# Tuning an antibody against a winged helix regulator

Target, a winged helix family transcriptional regulator from Erysipelotrichaceae (possibly one domain of it): MMTNYPSKSRYVALEGAIVYDSQTQTIRTPKTIVALTPSERRIVRRLVENQGEVVSREQLMLDLWNTSEYIGEGTLTTHISRLRRKLKRQIGCGLIQTVKGKGYKLPKR

Starting antibody Fv: VH: EVQLVQSGAEVKKPGASVKVSCKASGYTFTSNYMHWVRQAPGQGLEWMGRININSGDTNYAQKFQGRVTMTRDTSISTAYMELSRLRSDDTAVYYCARDGFYYWGQGTLVTVSS VL: QSVLTQPPSVSEAPRQRVTISCSGSSSNMGGDAIHWYQQLPGKAPKLLIYYNKFRSAGVSDRFSGSKSGTSASLAISGLQSEDEADYYCAADSDSSPGLVFGGGTKLTVL

Modelled complex:
């Protein structure tokens, strides 16, 4: 009989002095809270769940729209670009890396 | 590189006012709050208030309500803290700190002596 | 508003380990994150630990933070003379526009 006890920390360390708060689904620094839209929350949650690994464009499109067939990759790229700019503006770091030809990732701390 | 550079030391008499400046560079000044924190000699850190650089809206600690005014001039990327009706226990180093409290100014000593 | 209590001073020998406590008299378990700042003489505070336990960039792994209940601790192992400084905990409540600082702890390395 084998038991895996999943360990979920409320805060996940990101680059710099930035955390993801899994309880509120926000990105934070001391005294700064970046609220996320429903779409942004889906993107960030998937990336954080796979931190350090590439998440494919297809997987993110499925998360956002339940399909990858009817939506061009340009639409996903626009969402990622806007989210990256929002993060850079509000906390000084865009966080999300593009892995050319494969997808996106959040680096491990 | 983010930098916060504050105005120089000031010596004031009780009853006067002081206005400390904090010039920001290396980031988009208008998208963050600026906080002010003071530290009396040999004492701890004390949060005074903040200003939303974009809107100009402020929040002040109760202790300073009515004596502190925080402003900014976005054309020169500078935040200001003015403290009026000074008394000797206002002698302190005054810091600006950007939202995130990672970047701090170098501090401005204000001495209030009778 | 939370009140954070720290010992006024702690001391320990070089290469030893010290802990600095931070306790809230009215803090909520799930409401406040705790940050830790180091202040060297004549300098602005420096963020060491954020959100209870994460080290800021460039901070040695000799520094560690923890939080349990209304109490938090900063631990420093392998003490060095350059660790002599004032240390502040700070509570970060979503219901407050600012940080609430503890009274500070002076660390002496003897």

The site centres on target strand residues Y11, A13, V19, R28 and T29, the loop at P30 and K31, and helix residues R89 and Q90. HC and LC mark the antibody's heavy and light chains, each numbered sequentially, and unmarked residues belong to the target.

Nothing here has been made or tested; all structures and binding outcomes are predictions.

## 1. HC S31F

HC S31, in CDR-H1, touches R89 and hydrogen-bonds to its backbone. Does phenylalanine weaken or strengthen the predicted association?

Result: It does neither. The ring rests on R89, perhaps making up for the lost hydrogen bond. The starting design remains the running best.

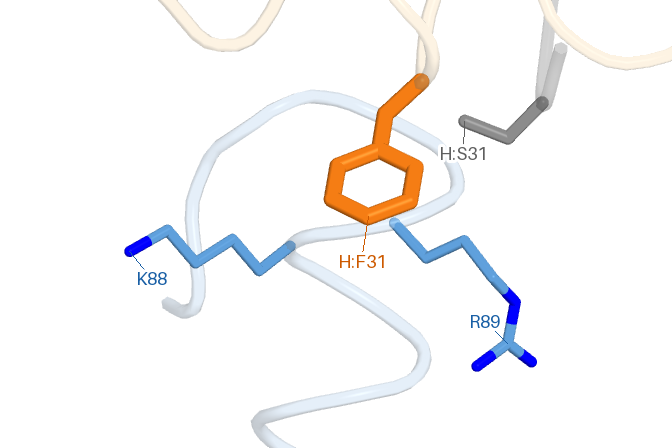
HC S31F near K88 and R89, with the old side chain gray, the new one orange and the target blue. Dashes in these pictures mark polar contacts in a single prediction; the discussion ignores those that don't recur across predictions.

## 2. LC Y50F

Framework residue LC Y50 lies against A17 and V19 and hydrogen-bonds to R109 and the G16 backbone. Which is predicted to bind more strongly, the phenylalanine variant or the running best?

Result: The variant appears stronger and becomes the running best. Both hydrogen bonds go, and the ring meets A17, I18 and V19. This nonpolar patch probably repays a hydroxyl poorly for shedding its water.

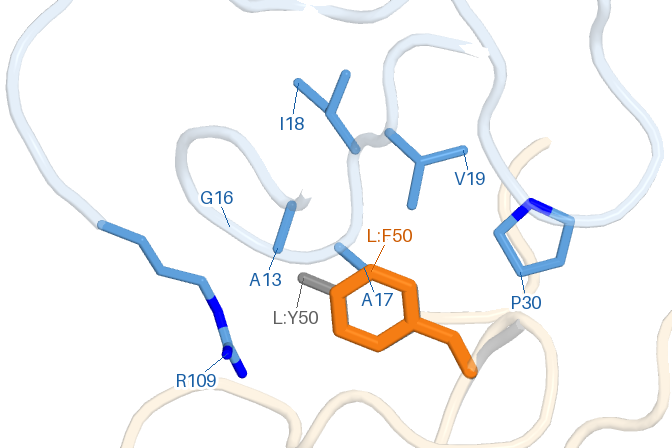
LC Y50F beside G16, A17, I18, V19 and R109.

## 3. LC D92E

LC D92, in CDR-L3, holds K31 through packing, a salt bridge and a hydrogen bond to its backbone. Does glutamate raise, lower or preserve predicted binding?

Result: It lowers it. The longer acid still touches K31 but switches its salt bridge to R28, which LC D94 releases. Reach seems to matter as well as charge.

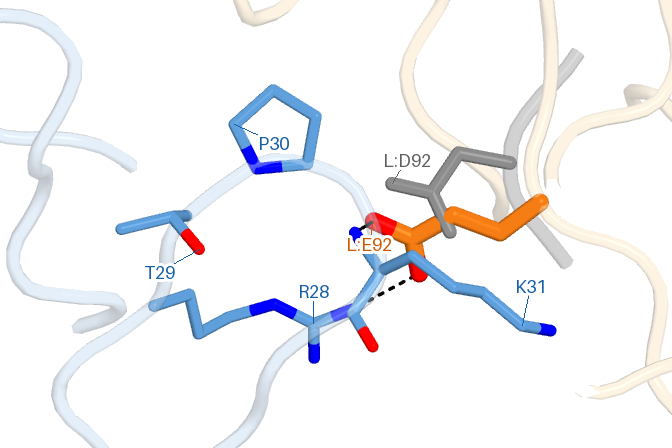
LC D92E with R28, P30 and K31.

## 4. HC G100V and LC F54W

HC G100, in CDR-H3, shares a backbone hydrogen bond with P30, while LC F54, in CDR-L2, covers Y11, A13 and V19. Does enlarging both bring stronger predicted binding?

Result: No, it weakens sharply, and the variant has no reliable modelled position on the target. Crowding is plausible, but neither substitution can be singled out.

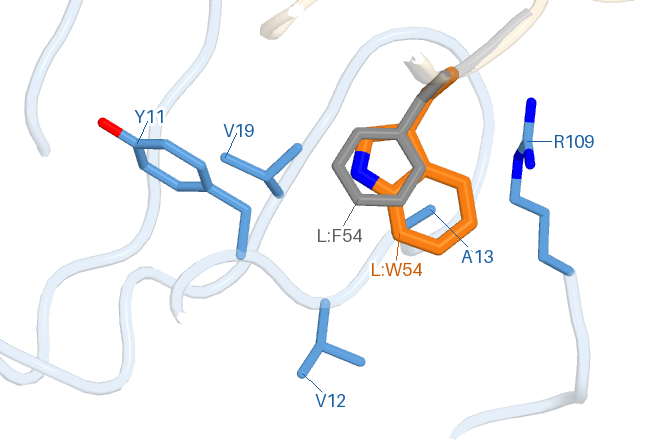
LC F54W, laid onto the earlier design's pose, near Y11, A13 and V19.

## 5. LC L99Q

LC L99, in CDR-L3, leans on K31. Does glutamine improve predicted recognition of the target?

Result: No, recognition worsens greatly, and the binding arrangement becomes uncertain. Leucine may support the lysine's hydrocarbon stem or the antibody's own loop in a way a polar amide cannot.

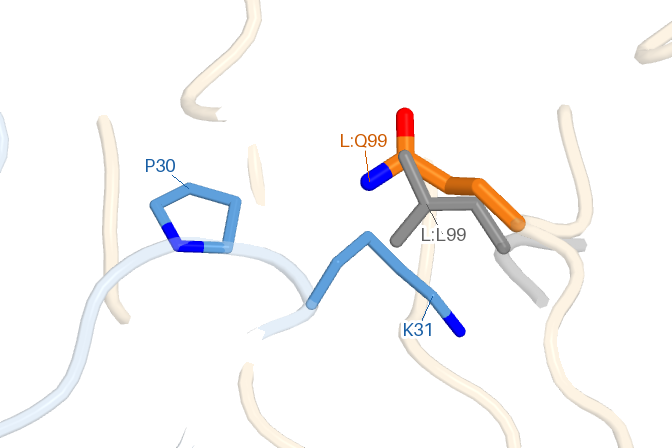
LC L99Q near P30 and K31.

## 6. HC N32L

HC N32, in CDR-H1, hydrogen-bonds to the Q90 backbone. Is predicted binding diminished with leucine here?

Result: No, it is about the same, and the running best stands. Leucine settles against Q90 and I91, apparently an even trade of polar contact for nonpolar.

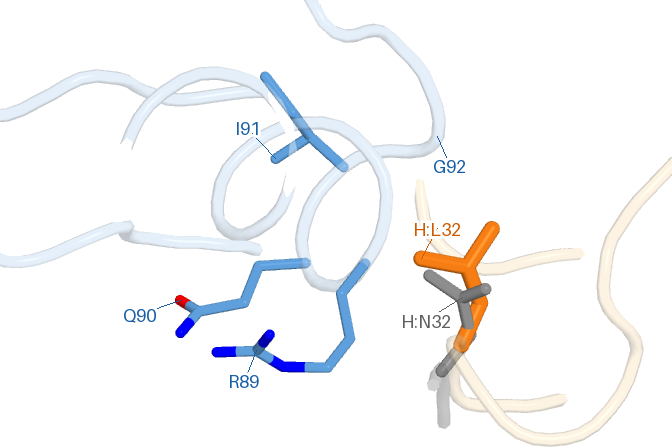
HC N32L beside R89, Q90 and I91.

## 7. HC G100L

HC G100 meets P30 backbone to backbone. Does leucine here, with no other substitution, weaken or strengthen the modelled association?

Result: It weakens it greatly. Leucine only grazes P30, and HC S31, HC D99 and HC F101 lose contacts with R89, T32 and K31, respectively. Glycine probably permits a close approach or loop shape that a side chain prevents.

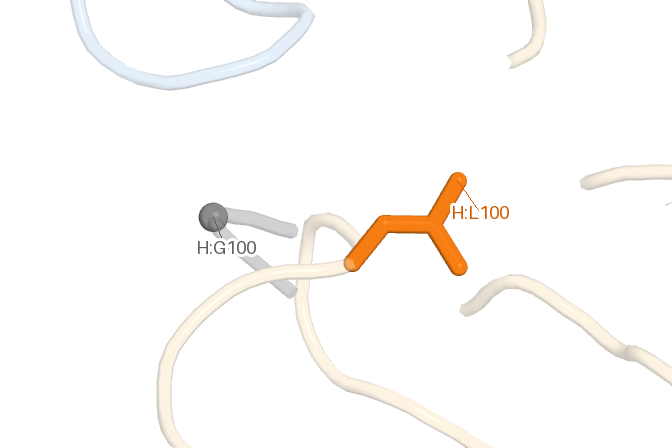
HC G100L, with the old binder laid onto the new pose and no target residue close enough to draw.

## 8. LC P97D

LC P97, in CDR-L3, only brushes K31. Which is expected to bind more strongly, the aspartate variant or the running best?

Result: The running best. The new acid stays marginal to K31, while the salt bridges of LC D92 and LC D94 and the HC G100 hydrogen bond disappear. Proline's rigidity may keep the loop's existing acids in position.

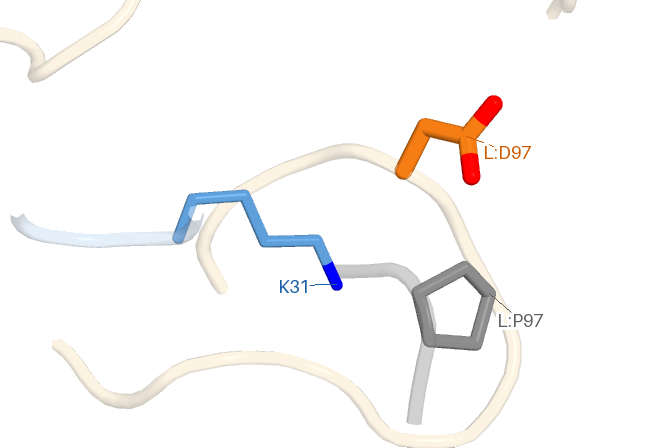
LC P97D near K31.

## 9. LC F50Y and LC F54L

LC F50 touches A17, I18 and V19, and LC F54 touches Y11, A13 and V19. Does restoring tyrosine at the first and placing leucine at the second raise, lower or preserve computed binding?

Result: It lowers it substantially. Tyrosine regains the G16 hydrogen bond, leucine reaches only A13, and LC D92 loosens on K31. Poorer nonpolar coverage is a likely cause, though this design cannot divide the loss between the substitutions.

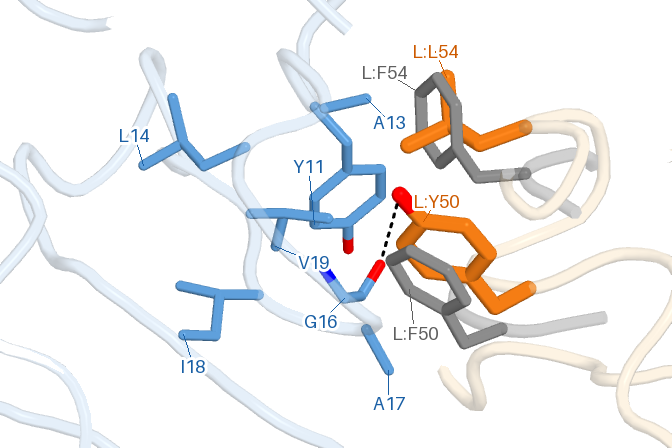
LC F50Y and LC F54L over Y11, A13, G16, A17 and V19.

## 10. LC Y51F

LC Y51, in CDR-L2, nestles among Y11, V19, R28, T29 and P30, hydrogen-bonding to the T29 backbone. Does phenylalanine bring stronger predicted binding?

Result: Yes, and this becomes the running best, with LC Y50F retained. The ring keeps all its neighbours without the hydrogen bond, suggesting that burying the hydroxyl costs more than the bond returns.

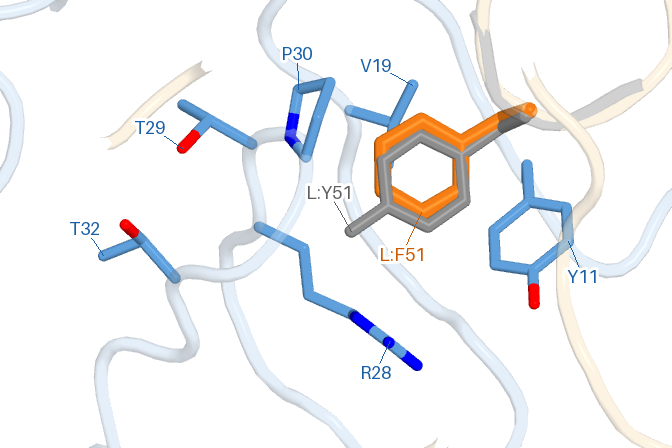
LC Y51F among Y11, V19, R28, T29 and P30.

## 11. LC S93I and LC D94E

In CDR-L3, the backbone of LC S93 hydrogen-bonds to K31, and LC D94 pairs with R28. Do isoleucine and glutamate improve predicted recognition?

Result: No, recognition is essentially unaffected, and neither is kept. Isoleucine preserves the backbone bond, while glutamate leaves R28 and just skims K31. The HC G100 hydrogen bond also goes, so neither lost interaction looks indispensable.

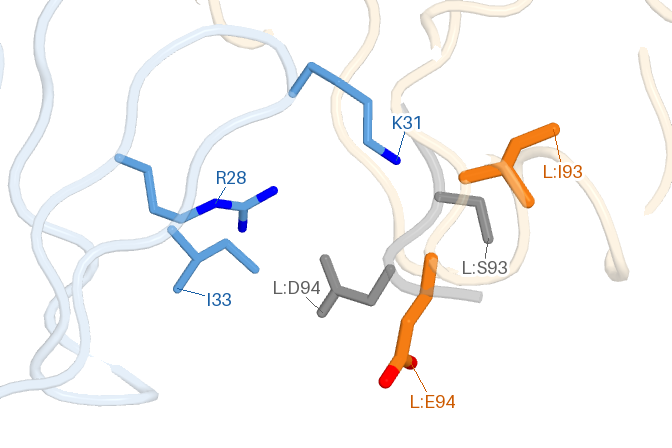
LC S93I and LC D94E near R28, K31 and I33.

## 12. LC F54L

LC F54 spans Y11, A13 and V19. Is predicted binding diminished by leucine alone?

Result: Yes, it is diminished. Leucine touches Y11 and A13 but misses V19, probably because it is too small to cover the patch as the ring does.

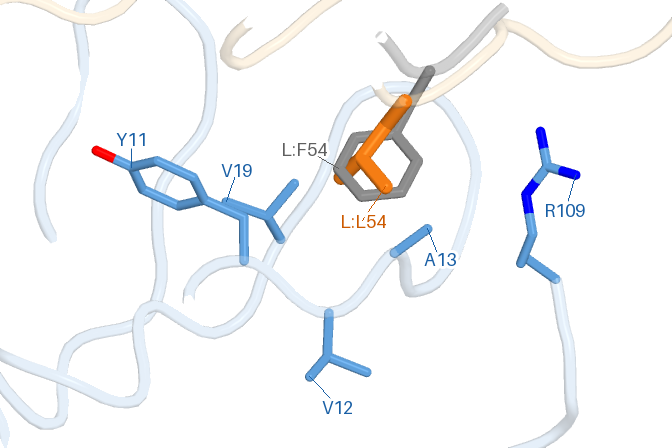
LC F54L beside Y11, A13 and V19.

## 13. HC G100F and LC D92S

HC G100 bonds to the P30 backbone. LC D92 touches P30 and grips K31, salt bridge included. Does this pair of substitutions weaken or strengthen the predicted association?

Result: It weakens it severely. Phenylalanine lies against T29 and P30 without the backbone bond, serine leaves K31 to hydrogen-bond with the P30 backbone, and LC D94 loses R28. Added bulk and lost charge may both contribute.

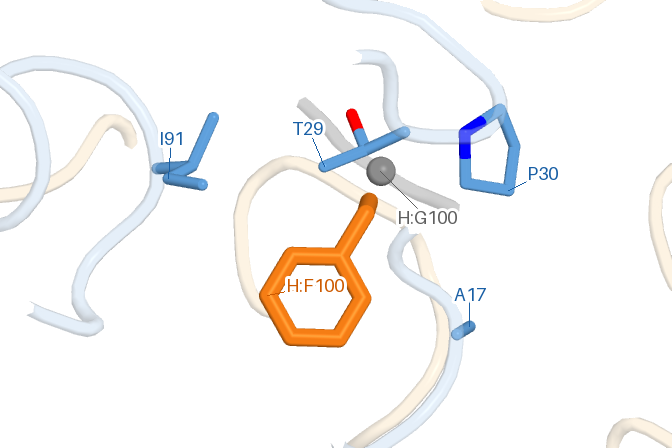
HC G100F near A17, T29, P30 and I91.

## 14. LC D92S and LC P97N

LC D92 contacts P30 and pairs with K31, which LC P97 scarcely reaches. Which is predicted to bind more strongly, this double variant or the running best?

Result: The running best, by a wide margin. Serine again bonds to the P30 backbone, and asparagine remains peripheral. The LC D94 salt bridge and HC G100 hydrogen bond also vanish. Losing both charge and rigidity may unsettle CDR-L3, though their shares are unknown.

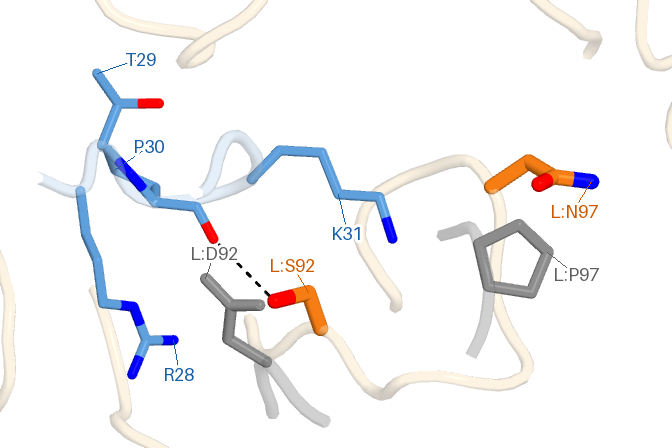
LC D92S and LC P97N near R28, P30 and K31.

## 15. LC N52V

LC N52, in CDR-L2, has only slight contact with Y11. Does valine raise, lower or preserve expected binding?

Result: It lowers it sharply. Valine finds no lasting target contact, and the HC G100 hydrogen bond and LC D94 salt bridge are lost. Direct contacts hardly explain so large a drop; asparagine may shape the loop carrying LC F51 and LC F54.

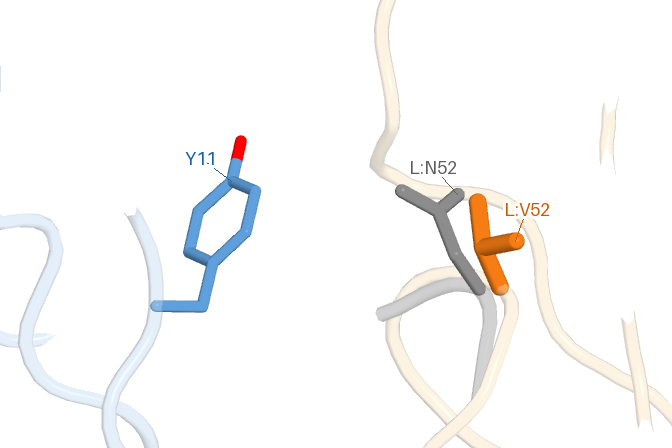
LC N52V near Y11.

## 16. LC F50Y

LC F50 now rests against A17, V19 and R109. Does returning to tyrosine, with LC F51 in place, bring stronger predicted binding?

Result: No, binding weakens. Tyrosine keeps A17 and V19 and hydrogen-bonds to the G16 backbone, but loses R109. As in design 2, the position seems to prefer a ring without a hydroxyl.

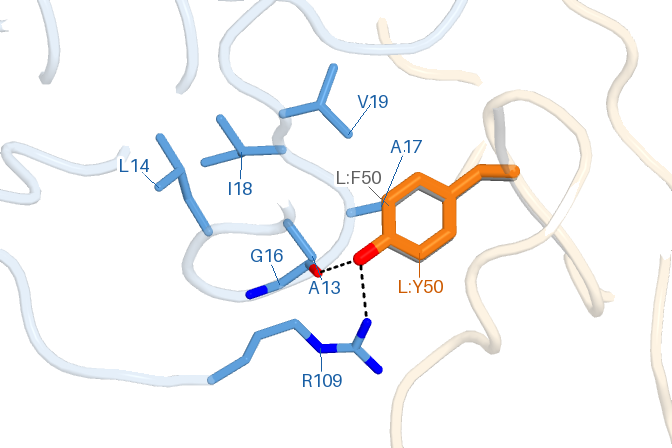
LC F50Y beside G16, A17, V19 and R109.

## 17. LC F54Y

LC F54 sits on Y11, A13 and V19. Does tyrosine improve modelled recognition?

Result: No, recognition worsens. Tyrosine keeps Y11 and A13 and adds a hydrogen bond to the Y11 backbone, but gives up V19. Leucine loses V19 too, suggesting that this contact is what distinguishes phenylalanine.

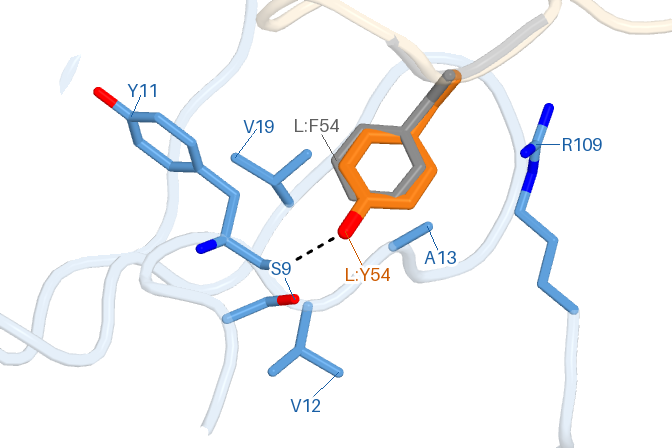
LC F54Y near Y11, A13 and V19.

## 18. HC S31F and HC Y102F

HC S31 touches R89 and bonds to its backbone, while HC Y102, in CDR-H3, lies just within reach of A17. Is predicted binding diminished with phenylalanine at both?

Result: No, it is enhanced, and this becomes the running best. HC F31 rests on R89, and HC F102 makes no consistent target contact, so the contacts do not explain the gain. HC S31F alone is neutral in design 1, but that background differs and HC Y102F is never tried alone, so the credit stays with the pair.

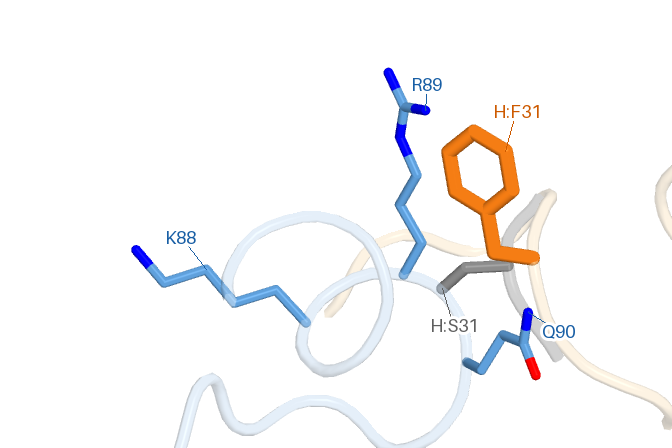
HC S31F beside K88, R89 and Q90.

## The final design

Design 18 is the best overall and is predicted to bind far better than the start. It carries LC Y50F, LC Y51F, HC S31F and HC Y102F, and its interface is modelled with confidence.

Final sequence: VH: EVQLVQSGAEVKKPGASVKVSCKASGYTFTFNYMHWVRQAPGQGLEWMGRININSGDTNYAQKFQGRVTMTRDTSISTAYMELSRLRSDDTAVYYCARDGFFYWGQGTLVTVSS VL: QSVLTQPPSVSEAPRQRVTISCSGSSSNMGGDAIHWYQQLPGKAPKLLIFFNKFRSAGVSDRFSGSKSGTSASLAISGLQSEDEADYYCAADSDSSPGLVFGGGTKLTVL

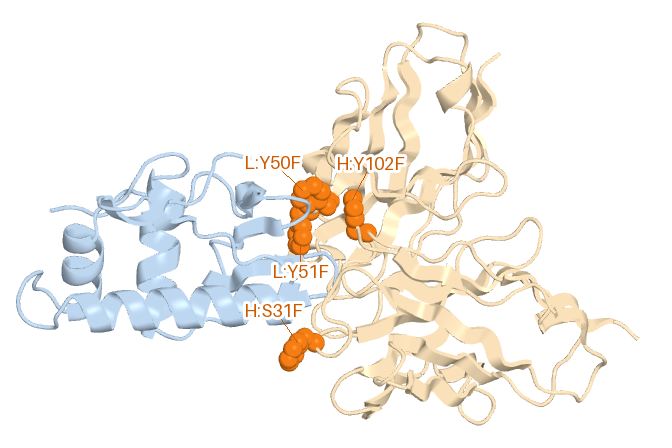
The final complex, with the target pale blue, the binder pale orange and side chains that differ from the start as orange spheres.

## What does this target want?

The predictions favor phenylalanine at LC 50, 51 and 54, covering the surface around Y11, A13, A17, V19 and P30. Tyrosine does worse at each despite its hydrogen bonds, and leucine appears too small at LC 54.

Around P30 and K31, they favor glycine at HC 100 and the short acid aspartate at LC 92, supported by leucine at LC 99. LC P97 and LC N52 are worth keeping despite their slight contacts, probably for loop shape. HC 31, HC 32, LC 93 and LC 94 look more tolerant, and phenylalanine at HC 31 and HC 102 is favored as a pair.

The predictions argue against hydroxyls on the central rings, bulk at HC 100, and lengthening or removing the acid that faces K31.